# Antibody Fv substitutions against a bacterial DUF1330 protein

The target is a bacterial DUF1330 domain-containing protein.

Target sequence: MAKAYLISIYSEIHDTEKLKAYAADALPALQAHGATPLARGSEIVSKEGNKPLRAVVMEFDSMEAAKKAYGSEEYKGALAKLEGGVERQLFLIEGL

Starting Fv, numbered sequentially along each chain: VH: QITLKESGPTLVKPTQTLTLTCTFSGFSLDTKGIKASWIRQPPGKALEWLASINDNDKKYYNPSLKSRLTVTKDTSKNQVVLTMTNMDPVDTATYYCARERTGYFDYWGQGTLVTVSS VL: DIQMTQSPSSLSTSVGDRVTITCRASQDVSNNLAWYQQKPGKAPKLLIYDASTLQSGVASRFSGSGSGTDFTFTISSLQPEDVATYFCQQGYITAPTFGQGTKLEIK

Predicted complex (target, then binder):
Amino acid sequence: MAKAYLISIYSEIHDTEKLKAYAADALPALQAHGATPLARGSEIVSKEGNKPLRAVVMEFDSMEAAKKAYGSEEYKGALAKLEGGVERQLFLIEGL
Amino acid sequence: QITLKESGPTLVKPTQTLTLTCTFSGFSLDTKGIKASWIRQPPGKALEWLASINDNDKKYYNPSLKSRLTVTKDTSKNQVVLTMTNMDPVDTATYYCARERTGYFDYWGQGTLVTVSS
Amino acid sequence: DIQMTQSPSSLSTSVGDRVTITCRASQDVSNNLAWYQQKPGKAPKLLIYDASTLQSGVASRFSGSGSGTDFTFTISSLQPEDVATYFCQQGYITAPTFGQGTKLEIK
């Protein structure tokens, strides 16, 4: 079964207190569904396009596990804390 | 060569509206991932960011001044316009336009001193 | 709002000396910090972005370091043309903010 990845790329941060509150809840919520952090931070070497302010890569055992984590009540609670605080792309991608 | 030039009045009376124009050369305001920004510097004081506008016409304002500021873009003239209402003597400053990248300003105009006085 | 505090506010030193200026952010800004040089009557000039990346065309005697809340700007060997005011600036949140500046003079 292929792994799956949650990838988050931040382009704008409007409210750092919302981001902190989200992050404090989101990491445990995703880890409860098997997430393994592979990359998380702002130490980014940009090669093309606009430099992201922050990026996150989380690994899951499957796309089903990733979808379940994203849709969990715990993660939805974390998302509510972030409302309006950032601009980001967040997506799930299936591994090889 | 990228250049930016501010234009507008140098003297404004209290309560009047300031309108400043920035003309960009050597680069299109439609360039993806770039913002055009307005920043001011009161004499002897720190720089203060006022407003930005990006390639998709999204506008960003300093929250403490938002009710007084409007930024617009005219791509056909490669110009950005700042309007600031209800000017007061404390608004006396050099006003700069700048090109904004992610988290920094790589090119600046020469600046224009705007004096607000009776 | 993220406040940027520079130290010292002014500095007088000799040609050839090492110059160090510090900048403190009131919150973690990661590496999203820039340094500018401003000469009297002129616009600011970008020297360093992303805390430590030298802008193209800027002399290699200028450097920056730090992450989070504490940042350092260094001139390894002061030159006469370096007389200016230097500013830090955070770009982590949408509303960028600037330090109050450090005026650098030669004895």
């Amino acid at each position: 079964m292929a792994k799956a990845y949650l990838i988050s790329i931040y382009s704008e941060i409007h409210d750092t207190e919302k981001l902190k509150a989200y992050a404090a809840d989101a990491l445990p919520a995703l880890q409860a569904h098997g997430a393994t952090p592979l990359a998380r931070g702002s130490e980014i070497v940009s090669k093309e396009g606009n430099k992201p302010l922050r990026a996150v890569v989380m690994e899951f055992d499957s796309m089903e596990a990733a979808k379940k984590a994203y849709g969990s009540e715990e993660y939805k609670g974390a998302l509510a804390k972030l409302e309006g605080g950032v601009e980001r792309q967040l997506f799930l991608i299936e591994g090889l | 060569q990228i250049t930016l030039k501010e234009s507008g009045p140098t003297l404004v009376k209290p309560t009047q509206t300031l309108t400043l124009t920035c003309t960009f050369s050597g680069f299109s305001l439609d360039t993806k991932g770039i913002k055009a920004s307005w920043i001011r510097q009161p004499p002897g004081k720190a720089l203060e960011w006022l407003a930005s506008i990006n390639d998709n016409d999204k506008k960003y304002y300093n929250p403490s001044l938002k009710s007084r500021l409007t930024v617009t873009k005219d791509t056909s003239k490669n110009q950005v316009v700042l309007t600031m209402t209800n000017m007061d003597p404390v608004d006396t400053a050099t006003y700069y336009c700048a090109r904004e990248r992610t988290g920094y300003f790589d090119y600046w105009g020469q600046g224009t001193l705007v004096t607000v006085s009776s | 709002d993220i406040q940027m505090t520079q130290s010292p506010s002014s500095l007088s030193t000799s040609v050839g000396d090492r110059v160090t200026i510090t900048c403190r952010a009131s919150q973690d800004v990661s590496n999203n910090l820039a340094w500018y040089q401003q000469k009297p009557g002129k616009a600011p000039k970008l020297l360093i972005y992303d805390a430590s990346t030298l802008q193209s065309g800027v002399a290699s005697r200028f450097s920056g370091s730090g992450s989070g809340t504490d940042f350092t700007f260094t001139i390894s060997s002061l030159q006469p043309e370096d007389v200016a005011t230097y500013f830090c600036q955070q770009g982590y949140i949408t509303a960028p903010t600037f330090g109050q500046g450090t005026k650098l003079e030669i004895k």

All structures and effects on binding here are computed, not measured, and reflect how a structure prediction model judges the interface.

## Heavy-chain G33K and light-chain I93V

What happens when the starting design, the first parent, gains a lysine in CDR-H1 and a valine in CDR-L3?

Result: Predicted binding is about the same, and the parent stays. Heavy-chain G33 makes a backbone hydrogen bond to target N50, whereas K33 rests against that residue. Light-chain V93 packs against target I13, which the isoleucine only grazes. These changes may be minor, or they may cancel.

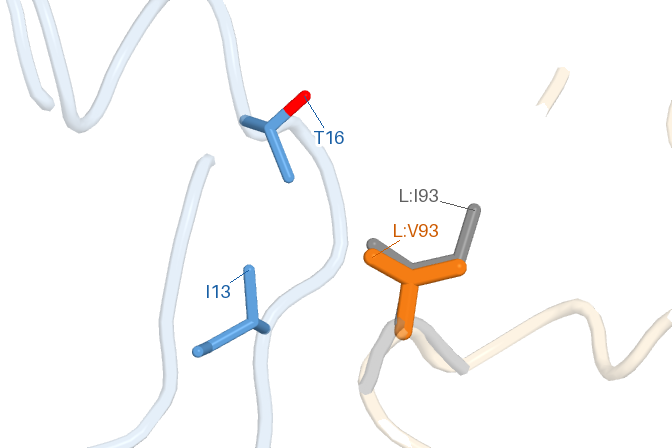
Light-chain I93V, with the old side chain gray, the new one orange, and target I13 and T16 blue. Each close-up shows one of several predicted models, with close polar atoms joined by dashes; the discussion ignores those that don't recur across predictions.

## Light-chain N31R/I93W

How does the interface respond to larger side chains in CDR-L1 and CDR-L3?

Result: The variant is strongly disfavored by the calculation and is dropped. In the parent, light-chain N31 hydrogen-bonds to target K51, and light-chain I93 brushes target I13 and T16. The variant cannot be placed reliably, so contacts do not reveal which substitution is responsible.

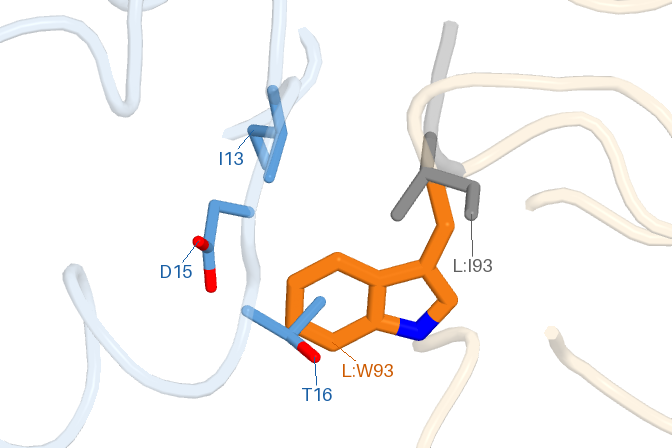
Light-chain I93W, laid onto the parent's pose, beside target I13, D15 and T16.

## Light-chain N32Y/P96R

What do a tyrosine in CDR-L1 and an arginine in CDR-L3 do together?

Result: The pair comes out far ahead in the prediction and becomes the parent. Light-chain Y32 gives up the asparagine's hydrogen bond to target K51, but lies against target K51 and L53 and bonds to the P52 backbone. Neither proline nor arginine at light-chain 96 holds a steady target contact.

Elsewhere, heavy-chain Y60 shifts its hydrogen bond from target E12 to E87 and packs against H14 and E87. Heavy-chain K58 loses its salt bridge to target E12, and light-chain N31 its bond to target K51. Neither substitution can be credited alone.

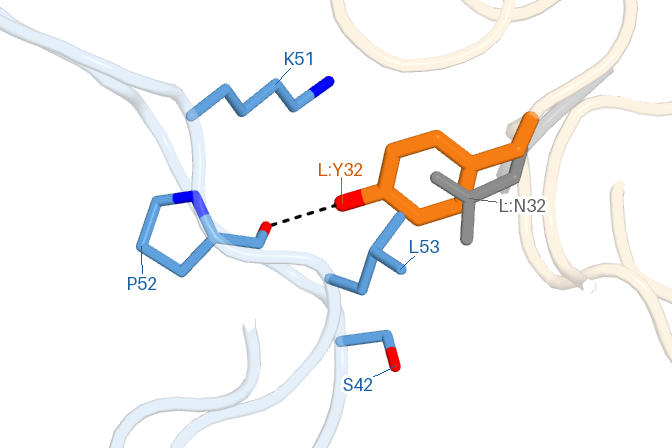
Light-chain N32Y with target S42, K51, P52 and L53.

## Heavy-chain T102N and light-chain Y32N

What if CDR-H3 takes an asparagine while light-chain 32 returns to one?

Result: This is predicted to improve binding, and the variant, still carrying light-chain R96, becomes the parent. Heavy-chain N102 keeps the threonine's hydrogen bond to the target K51 backbone but not its packing against K51 and L53. Light-chain N32 only skims those residues. Light-chain N31 regains its bond to target K51, and heavy-chain K58 packs against target E87.

The contacts do not clearly explain the gain, but the tyrosine is evidently not required to surpass the starting design.

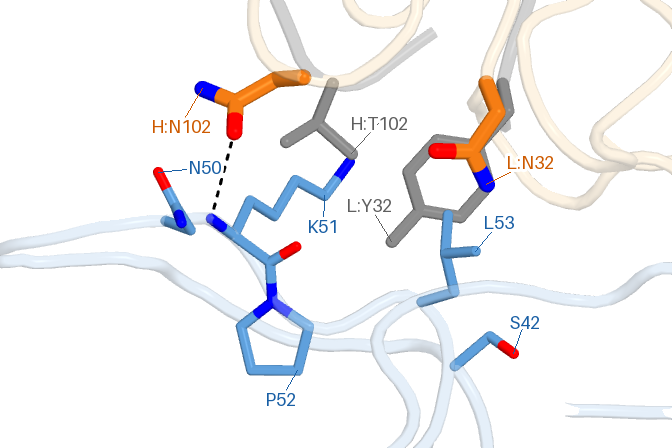
Light-chain Y32N and heavy-chain T102N around target N50, K51, P52 and L53.

## Light-chain S30G/D50I

How do a glycine in CDR-L1 and an isoleucine in CDR-L2 fare?

Result: The modelled interaction gets much weaker, so the parent stays. Light-chain I50 still lies against target K51 but cannot form the aspartate's salt bridge. Light-chain 30 remains marginal to target S42 and E43. New contacts, from light-chain N31 to the target I44 backbone and light-chain Y92 to target L53, do not compensate. The lost charge pair is the likelier cause, though glycine may also loosen its loop.

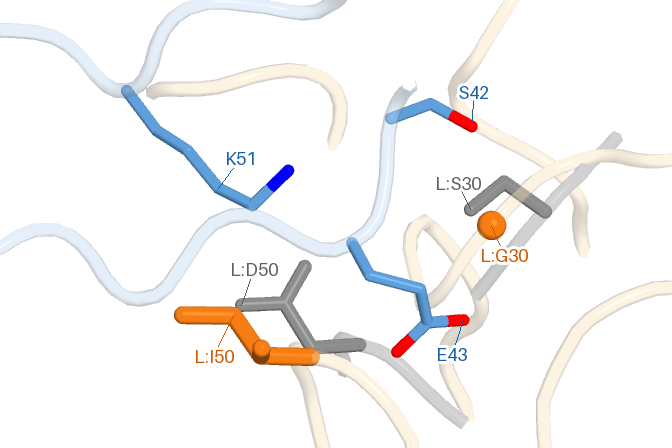
Light-chain S30G/D50I with target S42, E43 and K51.

## Light-chain S30Y

What does an aromatic ring do at this CDR-L1 position?

Result: The variant is superior by the score and becomes the parent. Serine scarcely reaches target S42 and E43, while tyrosine packs against S42. Heavy-chain N102 also gains packing against target K51, and light-chain Y92 against target L53. The ring plausibly fills space beside the target loop and settles neighboring contacts.

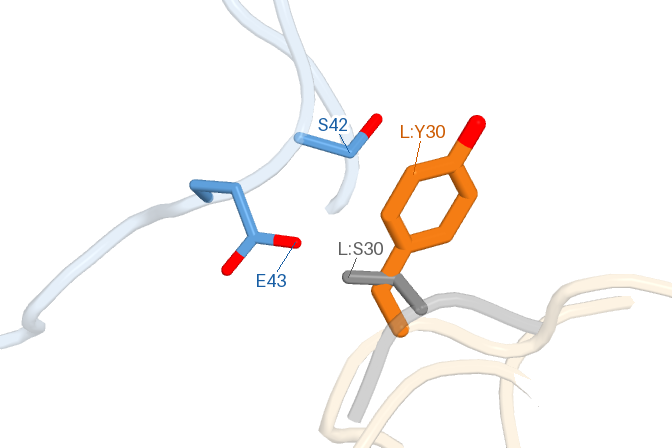
Light-chain S30Y beside target S42 and E43.

## Light-chain Y30N/N32L

What follows when CDR-L1 trades that ring for an amide and takes a leucine nearby?

Result: The pair is predicted to impair binding and is not kept. Light-chain N30 still contacts target S42. Light-chain L32 packs against target L53 but lacks the hydrogen bond to K51 that asparagine makes in this parent. Target K51 also loses its bond from light-chain N31 and packing from light-chain D50 and heavy-chain N102. A looser hold on this lysine may explain the decline.

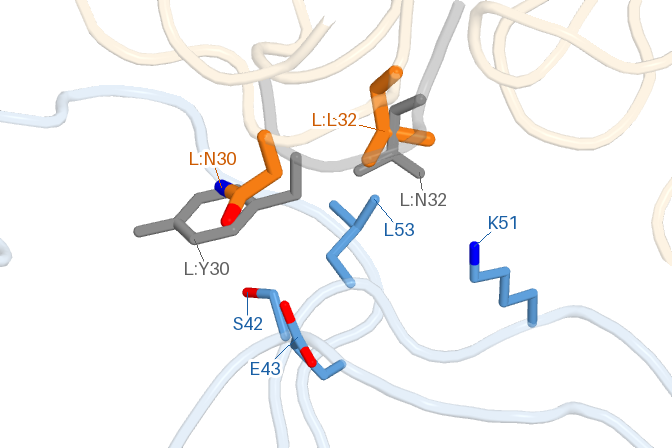
Light-chain Y30N/N32L with target S42, E43, K51 and L53.

## Light-chain D50T

What is the effect of a small, neutral, polar residue in place of the CDR-L2 aspartate?

Result: It comes out behind in the prediction, and the aspartate stays. Threonine hardly reaches target K51, losing both salt bridge and packing, and heavy-chain N102 stops packing there too. This single substitution supports the inference that the lysine needs a negative partner here.

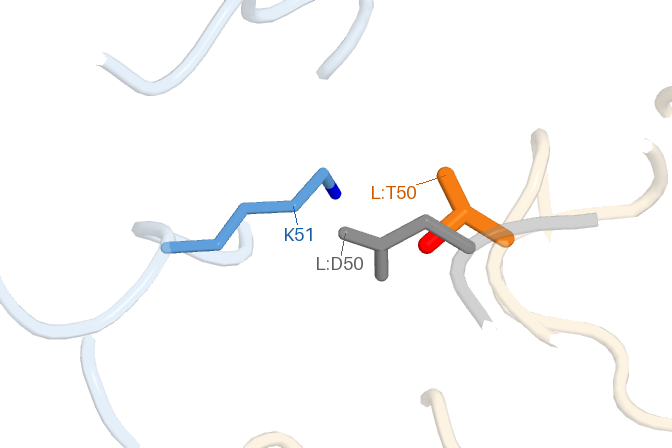
Light-chain D50T beside target K51.

## Light-chain D50E/T94L

How do a longer acid in CDR-L2 and a leucine in CDR-L3 compare with the parent?

Result: The variant is far inferior by the score and is set aside. Light-chain E50 touches target K51 without a salt bridge, despite its charge. Light-chain T94 hydrogen-bonds to target E12, H14 and the I13 backbone and packs against H14, but leucine, lacking a hydroxyl, keeps only the backbone-to-backbone bond with I13.

Light-chain R96 gains a salt bridge to target E12, while heavy-chain Y60 and N102 lose packing against target E12 and K51, respectively. Either substitution could account for the drop.

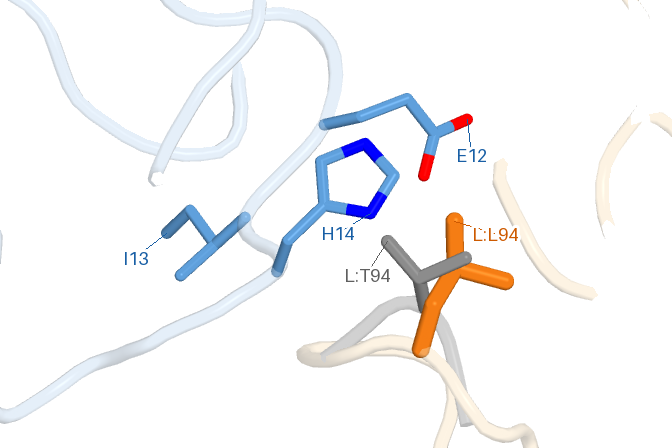
Light-chain T94L with target E12, I13 and H14.

## Light-chain N31Q

Does lengthening this CDR-L1 amide matter?

Result: The calculation finds little difference, and the parent stays. Glutamine loses the hydrogen bond to target K51 and only brushes E43. Heavy-chain Y104 gains a hydrogen bond to that lysine, which may offset the loss.

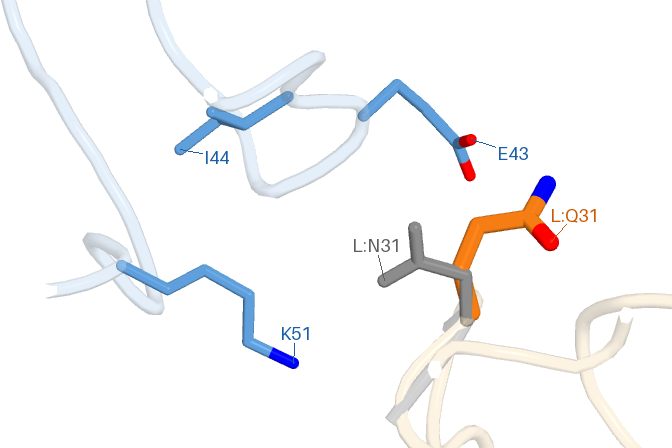
Light-chain N31Q with target E43, I44 and K51.

## Light-chain D50E/I93W

What happens when the CDR-L2 glutamate is paired with a CDR-L3 tryptophan?

Result: The modelled interaction weakens greatly, and neither is kept. Light-chain E50 again meets target K51 without a salt bridge. Light-chain W93 exchanges packing against target I13 for packing against H14 and a bond to its backbone. Glutamate may be too long to position its charge, but both substitutions have appeared in other disfavored pairs, so their effects cannot be separated.

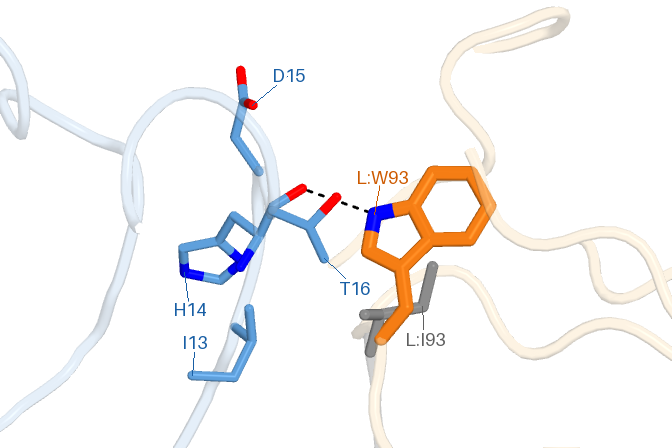
Light-chain I93W with target I13, H14, D15 and T16.

## Heavy-chain N102V

How does a branched hydrophobic residue fare in CDR-H3?

Result: Valine is disfavored by the calculation, so asparagine stays. The asparagine packs against target K51 and bonds to its backbone, whereas valine rests against target N50. Its side chain cannot hydrogen-bond, which probably suits this loop's exposed backbone poorly.

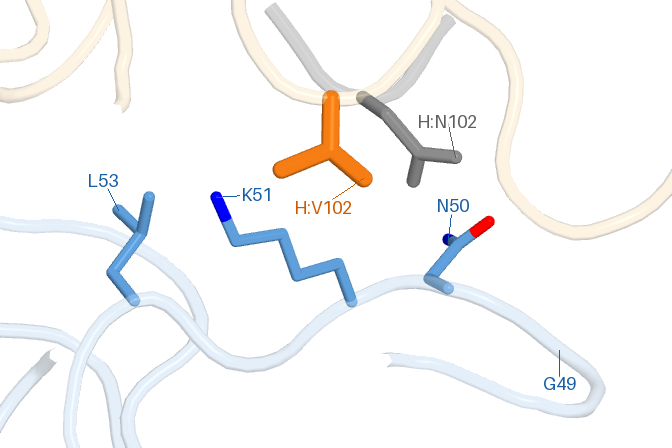
Heavy-chain N102V with target G49, N50, K51 and L53.

## Light-chain Y92D

What if an acid replaces the CDR-L3 tyrosine?

Result: This is predicted to impair binding severely, and the parent stays. The tyrosine packs against target I13 and L53, two hydrophobic strand residues. The variant has no reliable modelled placement, but a small charged group would be expected to cover that surface badly.

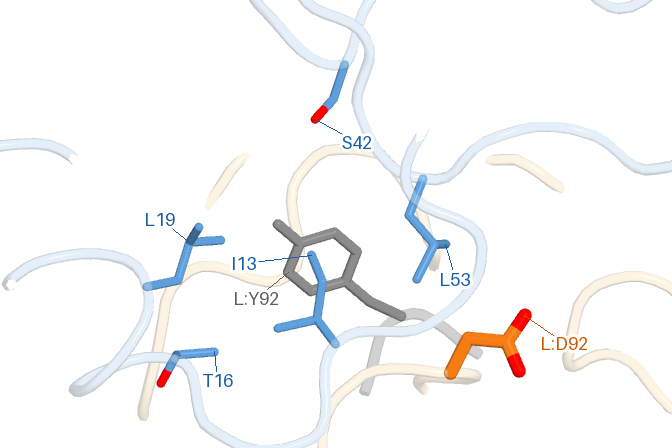
Light-chain Y92D with target I13, T16, L19, S42 and L53.

## Heavy-chain D30S

Does removing a charge from CDR-H1 change the prediction?

Result: The variant is roughly level by the score and is not carried forward. Neither residue makes a lasting contact with the target, which fits the outcome.

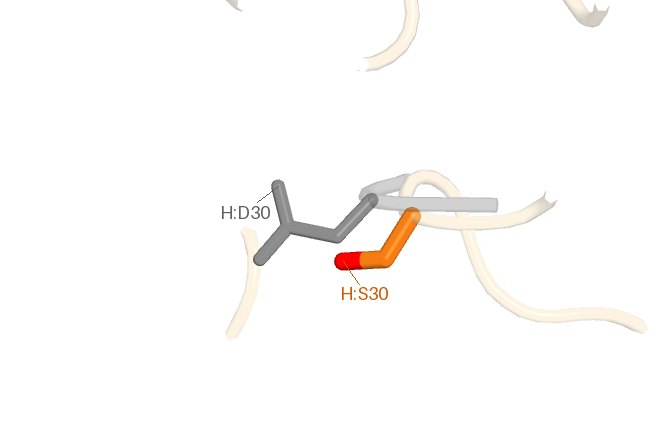
Heavy-chain D30S, with no target residue close enough to draw.

## Light-chain N32D/D50G

What happens when the negative charge moves from CDR-L2 to CDR-L1?

Result: The variant falls behind in the prediction and is dropped. Light-chain D32 forms a salt bridge with target K51 in place of a hydrogen bond, while light-chain G50 has no stable target contact. The relocated bridge apparently does not replace everything the original aspartate provides.

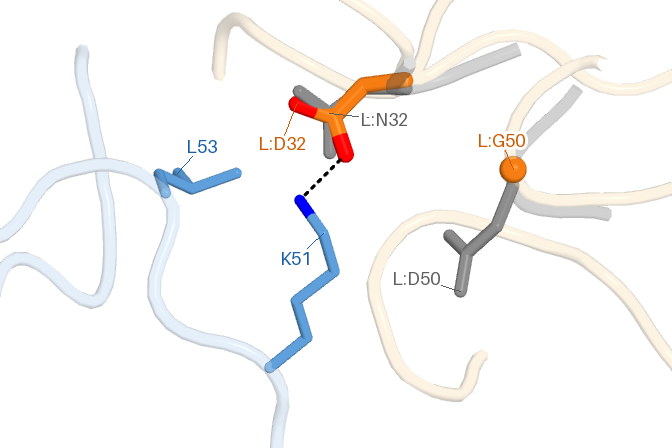
Light-chain N32D/D50G with target K51 and L53.

## Heavy-chain N102Y

How does tyrosine compare with asparagine in CDR-H3?

Result: The modelled interaction gets weaker, and the parent stays. Tyrosine packs against target N50 and K51 and hydrogen-bonds to N50, but loses the bond to the K51 backbone. Threonine and asparagine both make that bond and valine does not, suggesting that it matters more than added packing.

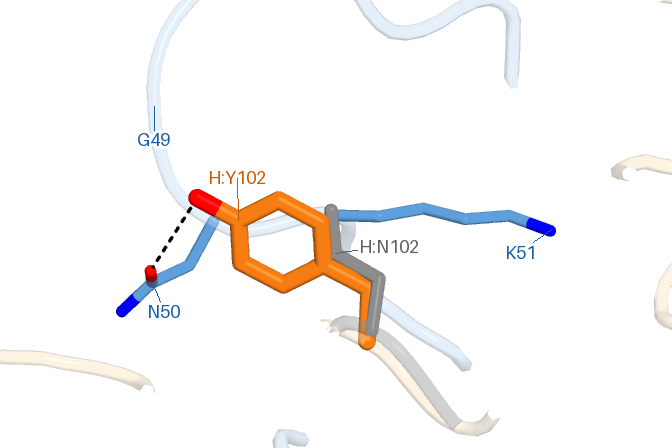
Heavy-chain N102Y with target G49, N50 and K51.

## Light-chain Y92L/T94K

What do a leucine and a lysine do together in CDR-L3?

Result: The pair is heavily disfavored by the calculation and is not kept. It removes the ring that covers target I13 and L53 and the hydroxyl that bonds around target E12 to H14. The variant's position on the target is too uncertain to assign new contacts or single out either substitution.

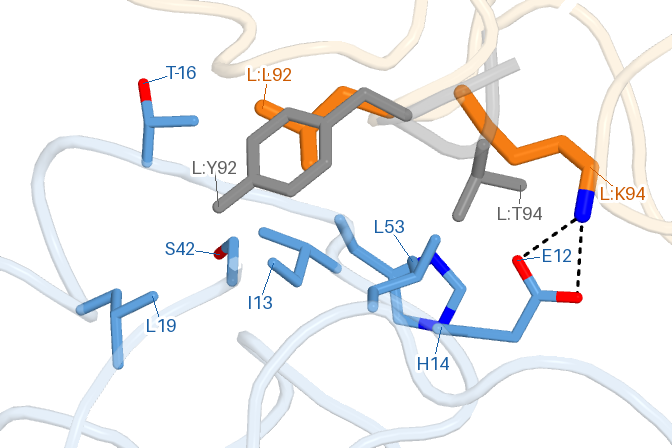
Light-chain Y92L/T94K with target residues including E12, I13, H14 and L53.

## Heavy-chain T102N and light-chain S30Y/P96R

The best design of the series carries these substitutions. It comes out far ahead of the start in the prediction, with a confidently modelled interface.

Final Fv: VH: QITLKESGPTLVKPTQTLTLTCTFSGFSLDTKGIKASWIRQPPGKALEWLASINDNDKKYYNPSLKSRLTVTKDTSKNQVVLTMTNMDPVDTATYYCARERNGYFDYWGQGTLVTVSS VL: DIQMTQSPSSLSTSVGDRVTITCRASQDVYNNLAWYQQKPGKAPKLLIYDASTLQSGVASRFSGSGSGTDFTFTISSLQPEDVATYFCQQGYITARTFGQGTKLEIK

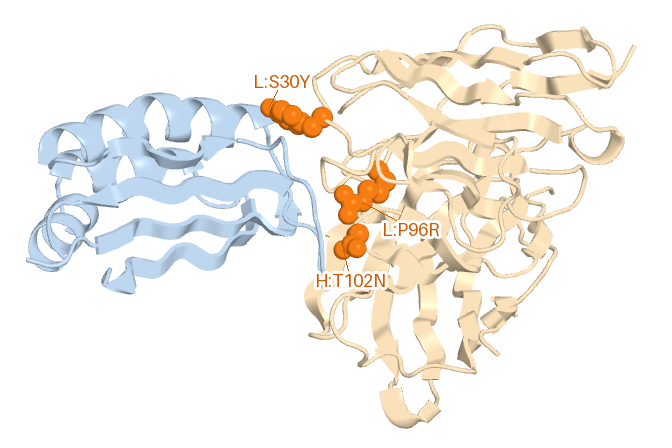
The final complex, with the target pale blue, the binder pale orange, and side chains that differ from the start as orange spheres.

## What this target wants from a binder

The predictions favor polar partners around target K51: aspartate at light-chain 50 for the salt bridge, asparagine at heavy-chain 102 for the backbone bond, and supporting amides at light-chain 31 and 32.

They also favor tyrosine at light-chain 92 over target I13 and L53, tyrosine at light-chain 30 against target S42, and threonine at light-chain 94 along target E12 to H14. Light-chain I93 adds packing against target I13, and light-chain Q27 bonds to target T16. Light-chain R96 is retained, though its contribution is never isolated.

Heavy-chain K35 and K58 form modelled salt bridges with target E12 and E87, respectively, and heavy-chain Y60 packs against both acids and target H14. These binder positions are untested.

The predictions argue against replacing light-chain D50, even with glutamate, putting an acid at light-chain 92, or trading the backbone bond at heavy-chain 102 for packing. Tryptophan at light-chain 93 and leucine or lysine at light-chain 94 also look unfavorable, although these, like the glutamate, are seen only alongside a second substitution.